# Substitutions in a minibinder against a nucleotidyltransferase domain-containing protein

The target is a nucleotidyltransferase domain-containing protein from Deltaproteobacteria bacterium.

Target sequence: MESALLRTRLARALEAHGDVELALLFGSRARGDAGPSSDIDVAVIGRSIDAIGLAIELTDAIGIPVDVVDLSGDPPLALLLAVLHDGIKINEGRPGAYGRFLARSLMVLETDLPAHRAMQRAFIRRVAARGLSGGR

Starting binder sequence: SLEDLSEEELEKLAEGFPLAKRYFRVAMRIIKMDKEIKDKEKRLIQLDQMQSVVDYLKEEVKKVKNKEEKKLIKAILKFLEKYIKTKKEELES

Structure prediction before any mutation:
Amino acid sequence: MESALLRTRLARALEAHGDVELALLFGSRARGDAGPSSDIDVAVIGRSIDAIGLAIELTDAIGIPVDVVDLSGDPPLALLLAVLHDGIKINEGRPGAYGRFLARSLMVLETDLPAHRAMQRAFIRRVAARGLSGGR
Amino acid sequence: SLEDLSEEELEKLAEGFPLAKRYFRVAMRIIKMDKEIKDKEKRLIQLDQMQSVVDYLKEEVKKVKNKEEKKLIKAILKFLEKYIKTKKEELES
Repeated sequence: MESALLRTRLARALEAHGDVELALLFGSRARGDAGPSSDIDVAVIGRSIDAIGLAIELTDAIGIPVDVVDLSGDPPLALLLAVLHDGIKINEGRPGAYGRFLARSLMVLETDLPAHRAMQRAFIRRVAARGLSGGR
Repeated sequence: SLEDLSEEELEKLAEGFPLAKRYFRVAMRIIKMDKEIKDKEKRLIQLDQMQSVVDYLKEEVKKVKNKEEKKLIKAILKFLEKYIKTKKEELES
């Protein structure tokens, strides 16, 4: 299934989920290097996200296994970097949610706190060397 | 004007202002991410997505109280926006 068609079908399935303020396709399907058996990786931001329940509903709607990760709150840095690197917007249930998410995430990554910044840079460098998008 | 300053000039001016320095680093990260994308169609999508970041940050900068820092941050955002526009035009032509 082509990435653009997949995103359109995912967006339609997400219309019933008002708790989802933003959804992004990421991973191999966003990069265009997915095989036929590749799972669909979806990142979501919202209120009280039930990631497992949403994954089941999206899988039923699409017919291909969908993995849902919740980026609300304080997600693991590796997950955040994967979504920043590969992510393509599926839908924007709350106007402006996409720009806000990216801007805030990028501002956090560029914090001027020396210890935090040193840890972020070391982690980012390690992840980039290992092919973050392929290593989920 | 500040809008015509080079990347190096903006970096030097931003060193005196913690928030402006953070904005400059965000701009450089966005540019770095763009340079790492090889697929033309994905690159165009990512540039549109980065324009959404610029649009959000333009509203946030209105809240900055320090007049000199606000002016510098606006210059940094204009530099980034010009980069995005230029690269989109190059890819679409």

All structures and binding effects described here are predicted by computation, not measured in the laboratory.

## 1. R25V

R25V is predicted to make the binder inferior to the current lead, here the starting design. Valine in helix 2 still touches target Glu110, but binder Arg29, Ile45 and Ser52 each lose some packing. A long, positive side chain may better suit this acidic neighbor.

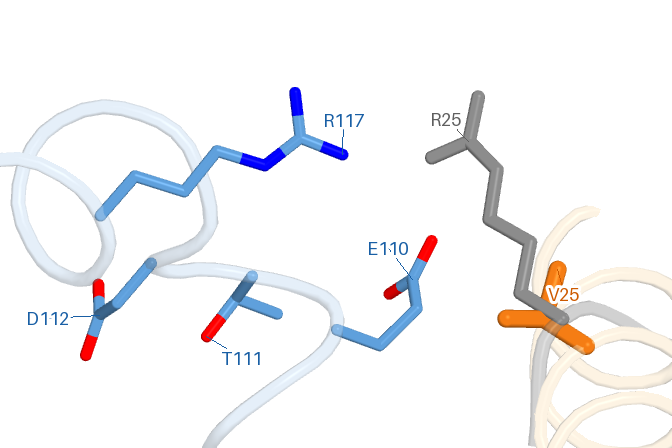
R25V beside target Glu110 and Asp112, with the old side chain gray, the new one orange and target residues blue. In every panel, a dashed line is a polar contact in that particular model; the text goes by what most predictions agree on, which may be fewer bonds.

## 2. S52K and Y56R

The S52K/Y56R mutant is expected to bind far more weakly than the current lead, and no reliable complex emerges. In helix 3, Ser52 rests against target Tyr98, and Tyr56 covers target Gly99, Arg100 and Ala103. Replacing that ring with a positive charge beside Arg100 could be costly, although the substitutions are not separated.

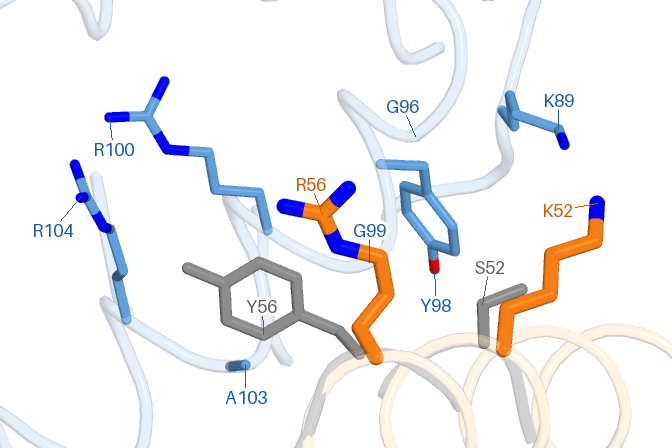
S52K and Y56R laid onto the earlier pose, near target Tyr98, Arg100 and Ala103.

## 3. R29K and M33S

Together, R29K and M33S loosen the modelled grip on the target. Lys29 in helix 2 keeps the salt bridge to target Glu110 but trades packing on Leu106 and Leu109 for Ile124, while position 33 stays peripheral. The binder shifts, and its Gln49 loses hydrogen bonds to the target backbone. Preserving the charge at 29 is apparently not enough to hold this mutant in place.

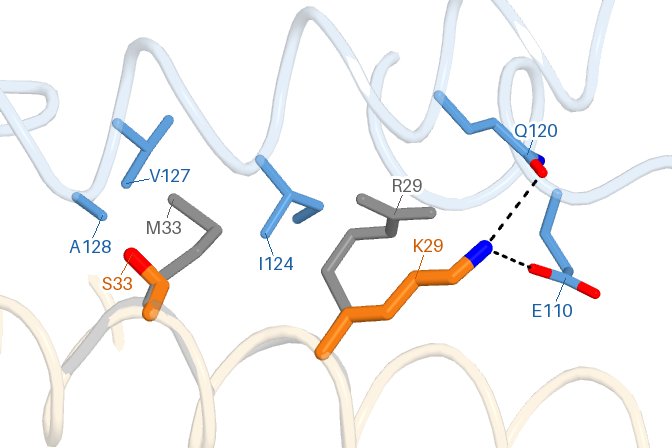
R29K and M33S near target Glu110, Ile124 and Val127, with the old binder laid onto the new pose.

## 4. K21R and V26K

K21R with V26K makes the binder far inferior in predicted binding, leaving its placement uncertain. Both lie in helix 2, where Lys21 has no steady target contact but Val26 nestles against target Leu106, Met107 and Glu110. Forcing a long, charged residue into that largely hydrophobic spot is the likelier cause.

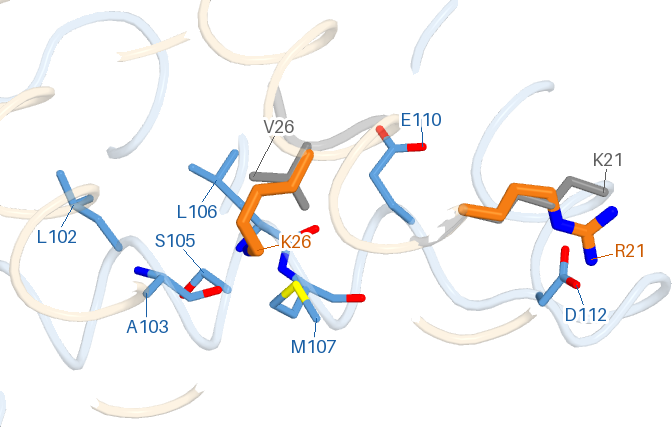
K21R and V26K laid onto the earlier pose, near target Leu106, Met107 and Glu110.

## 5. R22K

The R22K mutant is expected to bind on par with the current lead and is not retained. Lysine in helix 2 lies against target Met107 as arginine does, probably because both offer an aliphatic stem. Binder Leu57 also reaches Met107, without evident benefit.

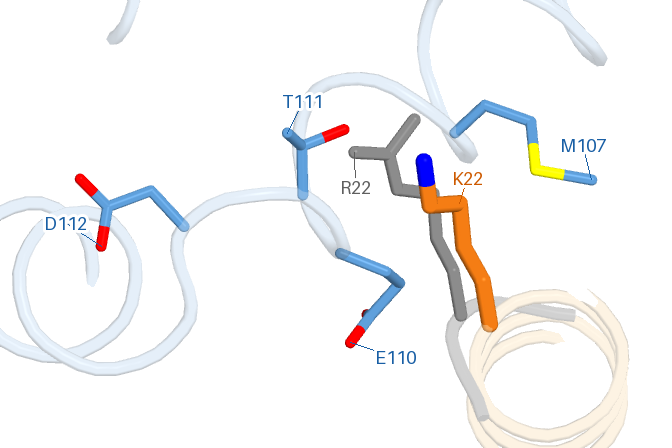
R22K beside target Met107 and Glu110.

## 6. Q46K and S52K

Put simply, Q46K and S52K are predicted to make the binder stick more tightly, and this mutant becomes the current lead. In helix 3, Gln46 only grazes the target, whereas Lys46 hydrogen-bonds to the backbone of target Leu84. Lys52 keeps the contact with target Tyr98. Binder Arg22 and Arg29 gain hydrogen bonds, while Gln49 gives up those to the target backbone.

Lysine's reach toward a backbone carbonyl may explain the gain, but neither substitution is isolated. The acceptance of Lys52 here points to Y56R as the problem in mutant 2.

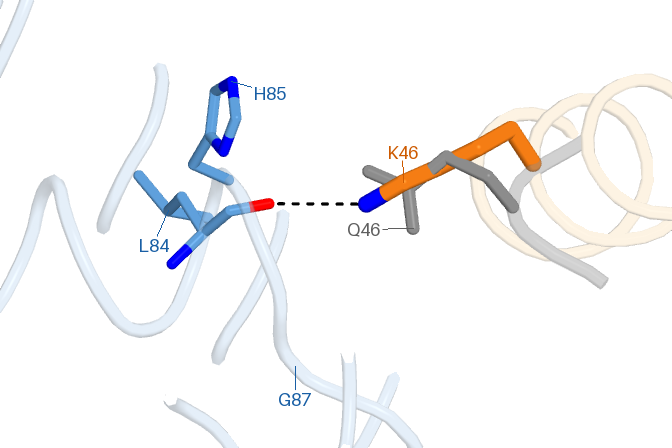
Q46K near target Leu84, His85 and Gly87.

## 7. R25Q and Q49M

R25Q with Q49M leaves the binder far inferior to the current lead in computed binding, with no dependable pose. Arg25 in helix 2 lies against target Glu110, and Gln49 in helix 3 hydrogen-bonds to target Tyr98 while touching Leu102. Glutamine removes the positive charge at 25, and methionine is poorly suited to replace the hydrogen bond at 49. Either loss could matter.

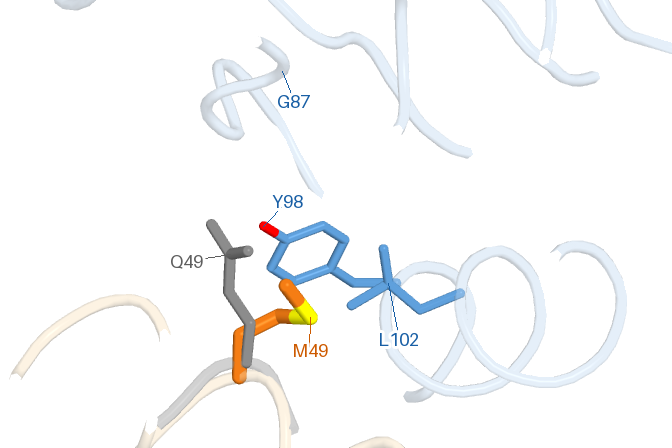
Q49M laid onto the earlier pose, near target Gly87, Tyr98 and Leu102.

## 8. R29E and V53T

The R29E/V53T mutant is expected to show far weaker binding and cannot be placed with confidence. Arg29 in helix 2 pairs with target Glu110 and hydrogen-bonds to Gln120, so glutamate probably turns attraction into repulsion. Threonine also brings a hydroxyl into the nonpolar contact between Val53 of helix 3 and target Leu102, Ala103 and Leu106.

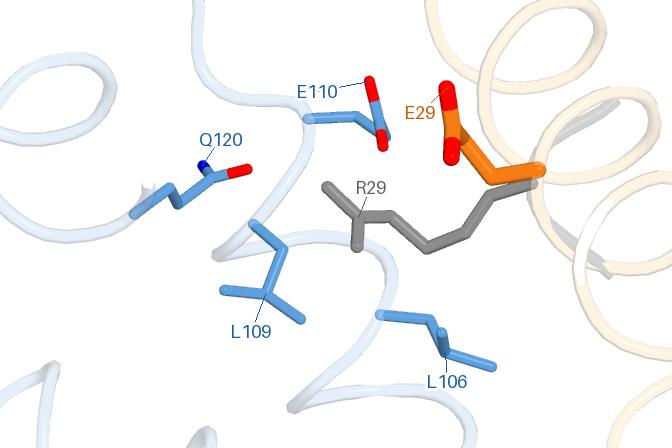
R29E laid onto the earlier pose, near target Leu106, Glu110 and Gln120.

## 9. D39N and Q49D

D39N and Q49D tighten predicted binding, and both pass into the current lead. Loop position 39 has no steady target contact before or after. Asp49 keeps the hydrogen bond to target Tyr98 and the packing on Tyr98 and Leu102, while binder Arg29 loses its bond to target Gln120.

These contacts do not explain the gain. A carboxylate might accept the tyrosine hydroxyl more firmly, or be stabilized by the binder's nearby Lys46 and Lys52.

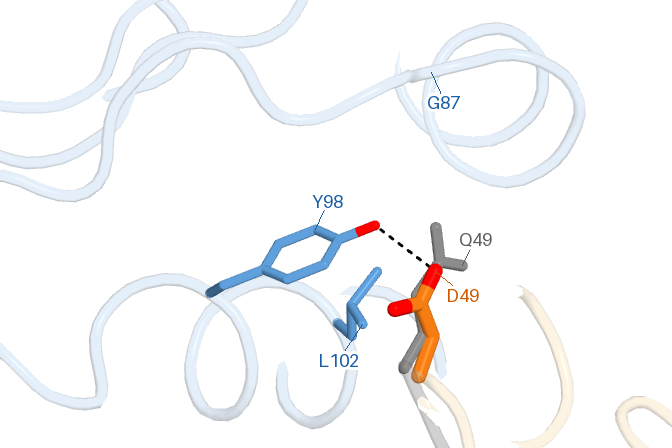
Q49D near target Gly87, Tyr98 and Leu102.

## 10. K42H

K42H is predicted to make the binder superior, and the mutant becomes the current lead. Lys42 in helix 3 pairs with target Asp86 in the starting design but by now has no steady contact. Histidine settles against target Ala30, Arg31, Asp86 and Ile88 and hydrogen-bonds to the Asp86 backbone. Binder Met33 and Glu36 also engage target His85, and binder Ile45 regains target Ile88. A compact, polar ring seems to anchor this edge of the interface.

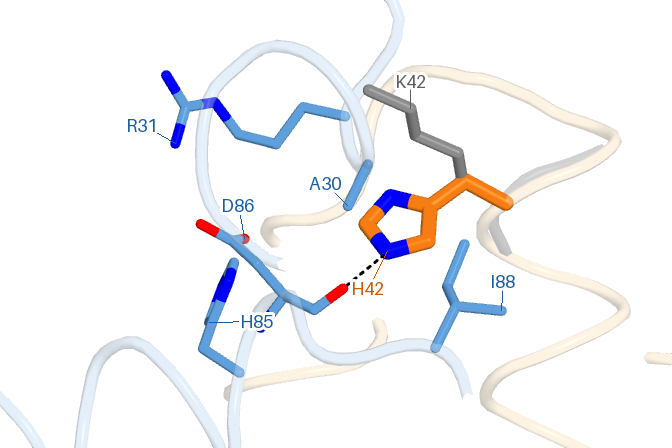
K42H among target Ala30, Arg31, Asp86 and Ile88, with the old binder laid onto the new pose.

## 11. Y56F

The Y56F mutant is expected to bind about as well as the current lead, which keeps tyrosine. Either ring in helix 3 covers target Arg100, Ala103 and Arg104, suggesting that the aromatic surface matters and the hydroxyl is dispensable.

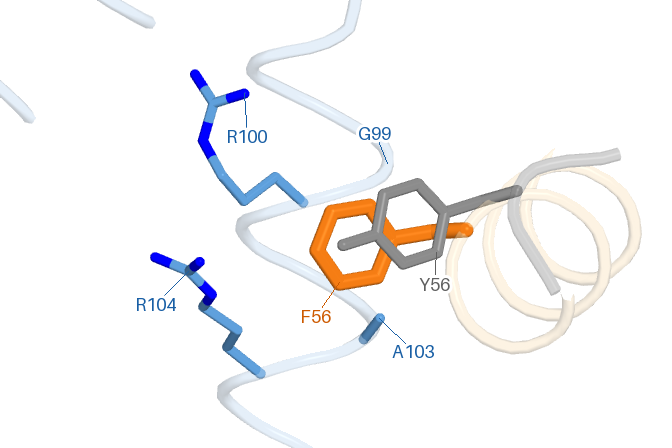
Y56F against target Arg100, Ala103 and Arg104.

## 12. M33E and H42E

M33E and H42E make the binder stick less tightly in the model. Met33 in helix 2 touches target His85 and His42 fills the site by Asp86, but neither glutamate finds a steady partner. The contacts of binder Glu36 and Ile45 also disappear. Lost packing and negative charge near target Asp86 may both contribute.

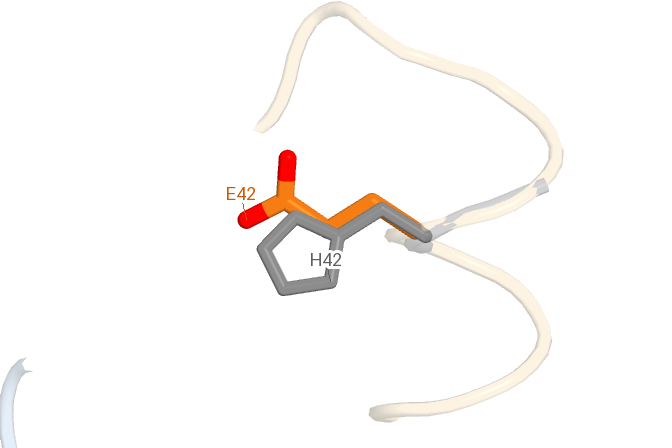
H42E with the old binder laid onto the new pose, and no target residue close enough to be drawn.

## 13. R22F and H42F

R22F with H42F makes the binder far inferior in predicted binding. Both phenylalanines retain the packing at their positions, but Phe22 loses the hydrogen bonds to target Thr111 and the Met107 backbone, and Phe42 loses the one to the Asp86 backbone. Binder Tyr23, Tyr56 and Leu57 also shed contacts. Bulk alone seems a poor replacement for a hydrogen-bond donor at one or both sites.

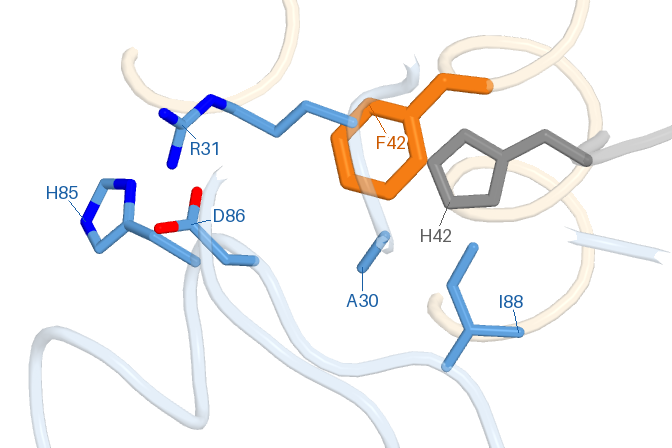
H42F among target Ala30, Arg31, Asp86 and Ile88.

## 14. L19Q

The L19Q mutant is expected to bind on par with the current lead and is set aside. Leu19 in helix 2 only brushes target Met107, so little appears to be lost when glutamine makes no steady contact.

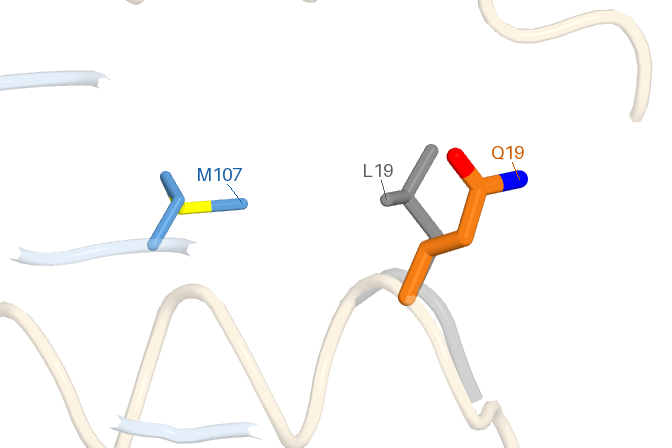
L19Q near target Met107.

## 15. H42K and D49Q

Reverting to the starting residues with H42K and D49Q greatly loosens the predicted grip. Gln49 preserves the contacts with target Tyr98 and Leu102, but Lys42 merely skims target Arg31, and binder Met33, Glu36 and Ile45 disengage. This mirrors mutant 10 and supports the value of histidine, though glutamine may add to the loss.

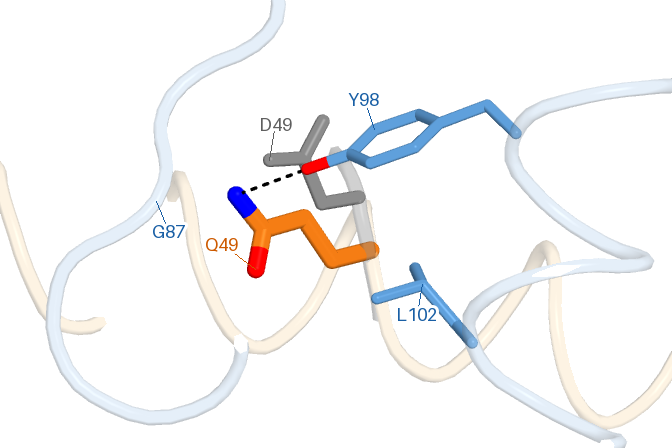
D49Q near target Gly87, Tyr98 and Leu102.

## 16. I30M and K46E

I30M with K46E is predicted to make the binder far inferior, and no credible pose results. In the current lead, Lys46 donates hydrogen bonds to the backbone of target Leu84 and Gly87, which glutamate cannot do. Methionine may also disturb the fit of position 30, in helix 2, against target Leu106.

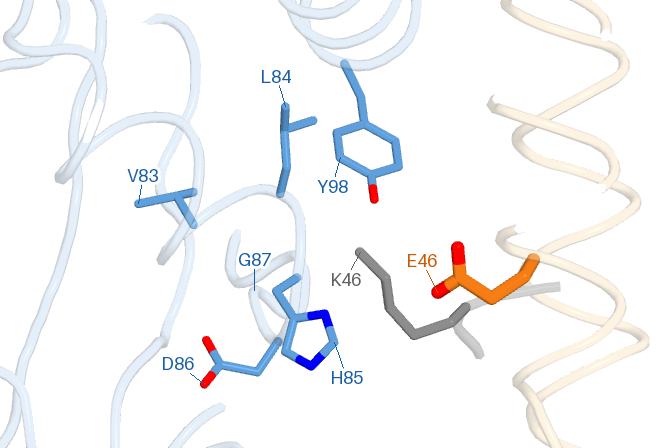
K46E near target Leu84, Asp86 and Gly87.

## 17. I45F and L57F

The I45F/L57F mutant is expected to bind far more weakly than the current lead. Both helix 3 positions keep their target partners, Ile88 for 45 and Ala103 and Met107 for 57. However, binder His42 parts from target Ala30, and binder Tyr56 from target Arg104. The larger rings may push their neighbors away, although these small changes do not fully explain so large a drop.

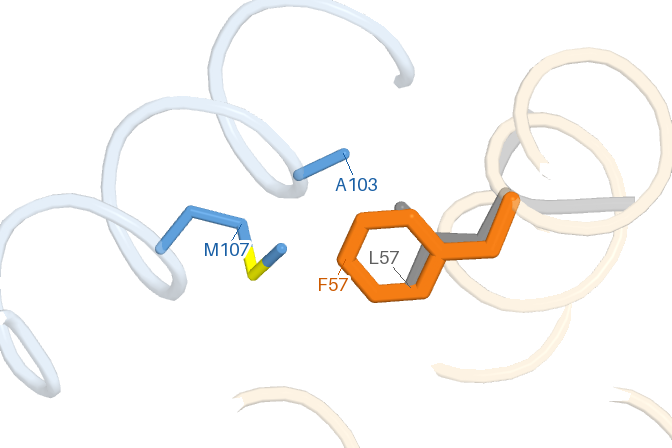
L57F against target Ala103 and Met107.

## Final design and what the target favors

The best design is mutant 10, which carries D39N, K42H, Q46K, Q49D and S52K and is predicted to bind far better than the starting design.

Final binder sequence: SLEDLSEEELEKLAEGFPLAKRYFRVAMRIIKMDKEIKNKEHRLIKLDDMQKVVDYLKEEVKKVKNKEEKKLIKAILKFLEKYIKTKKEELES

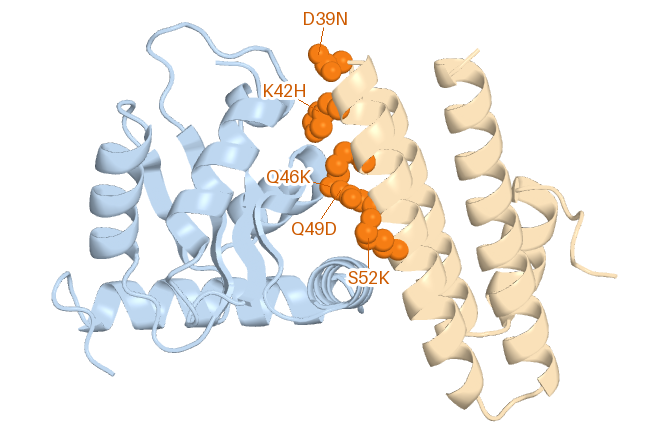
The final complex, with the target pale blue, the binder pale orange and side chains that differ from the start as orange spheres.

The predictions favor a nonpolar center, with binder Val26, Ile30, Val53 and Leu57 covering the target helix from Leu102 to Met107. Position 56 suits an aromatic ring, either tyrosine or phenylalanine. Long, positive side chains at binder positions 22, 25 and 29 suit the region around target Glu110.

Along helix 3, the models prefer histidine at 42 to combine packing with a bond to the target's Asp86 backbone, lysine at 46 to reach the backbone of Leu84 and Gly87, and an acceptor such as aspartate at 49 for Tyr98.

The predictions disfavor charged or polar residues in the nonpolar center, glutamate at 29, 42 or 46, removal of hydrogen-bonding groups at 22, 42 or 49, and extra bulk at 45 or 57. These cautions rest on paired substitutions, so the share of each position remains uncertain.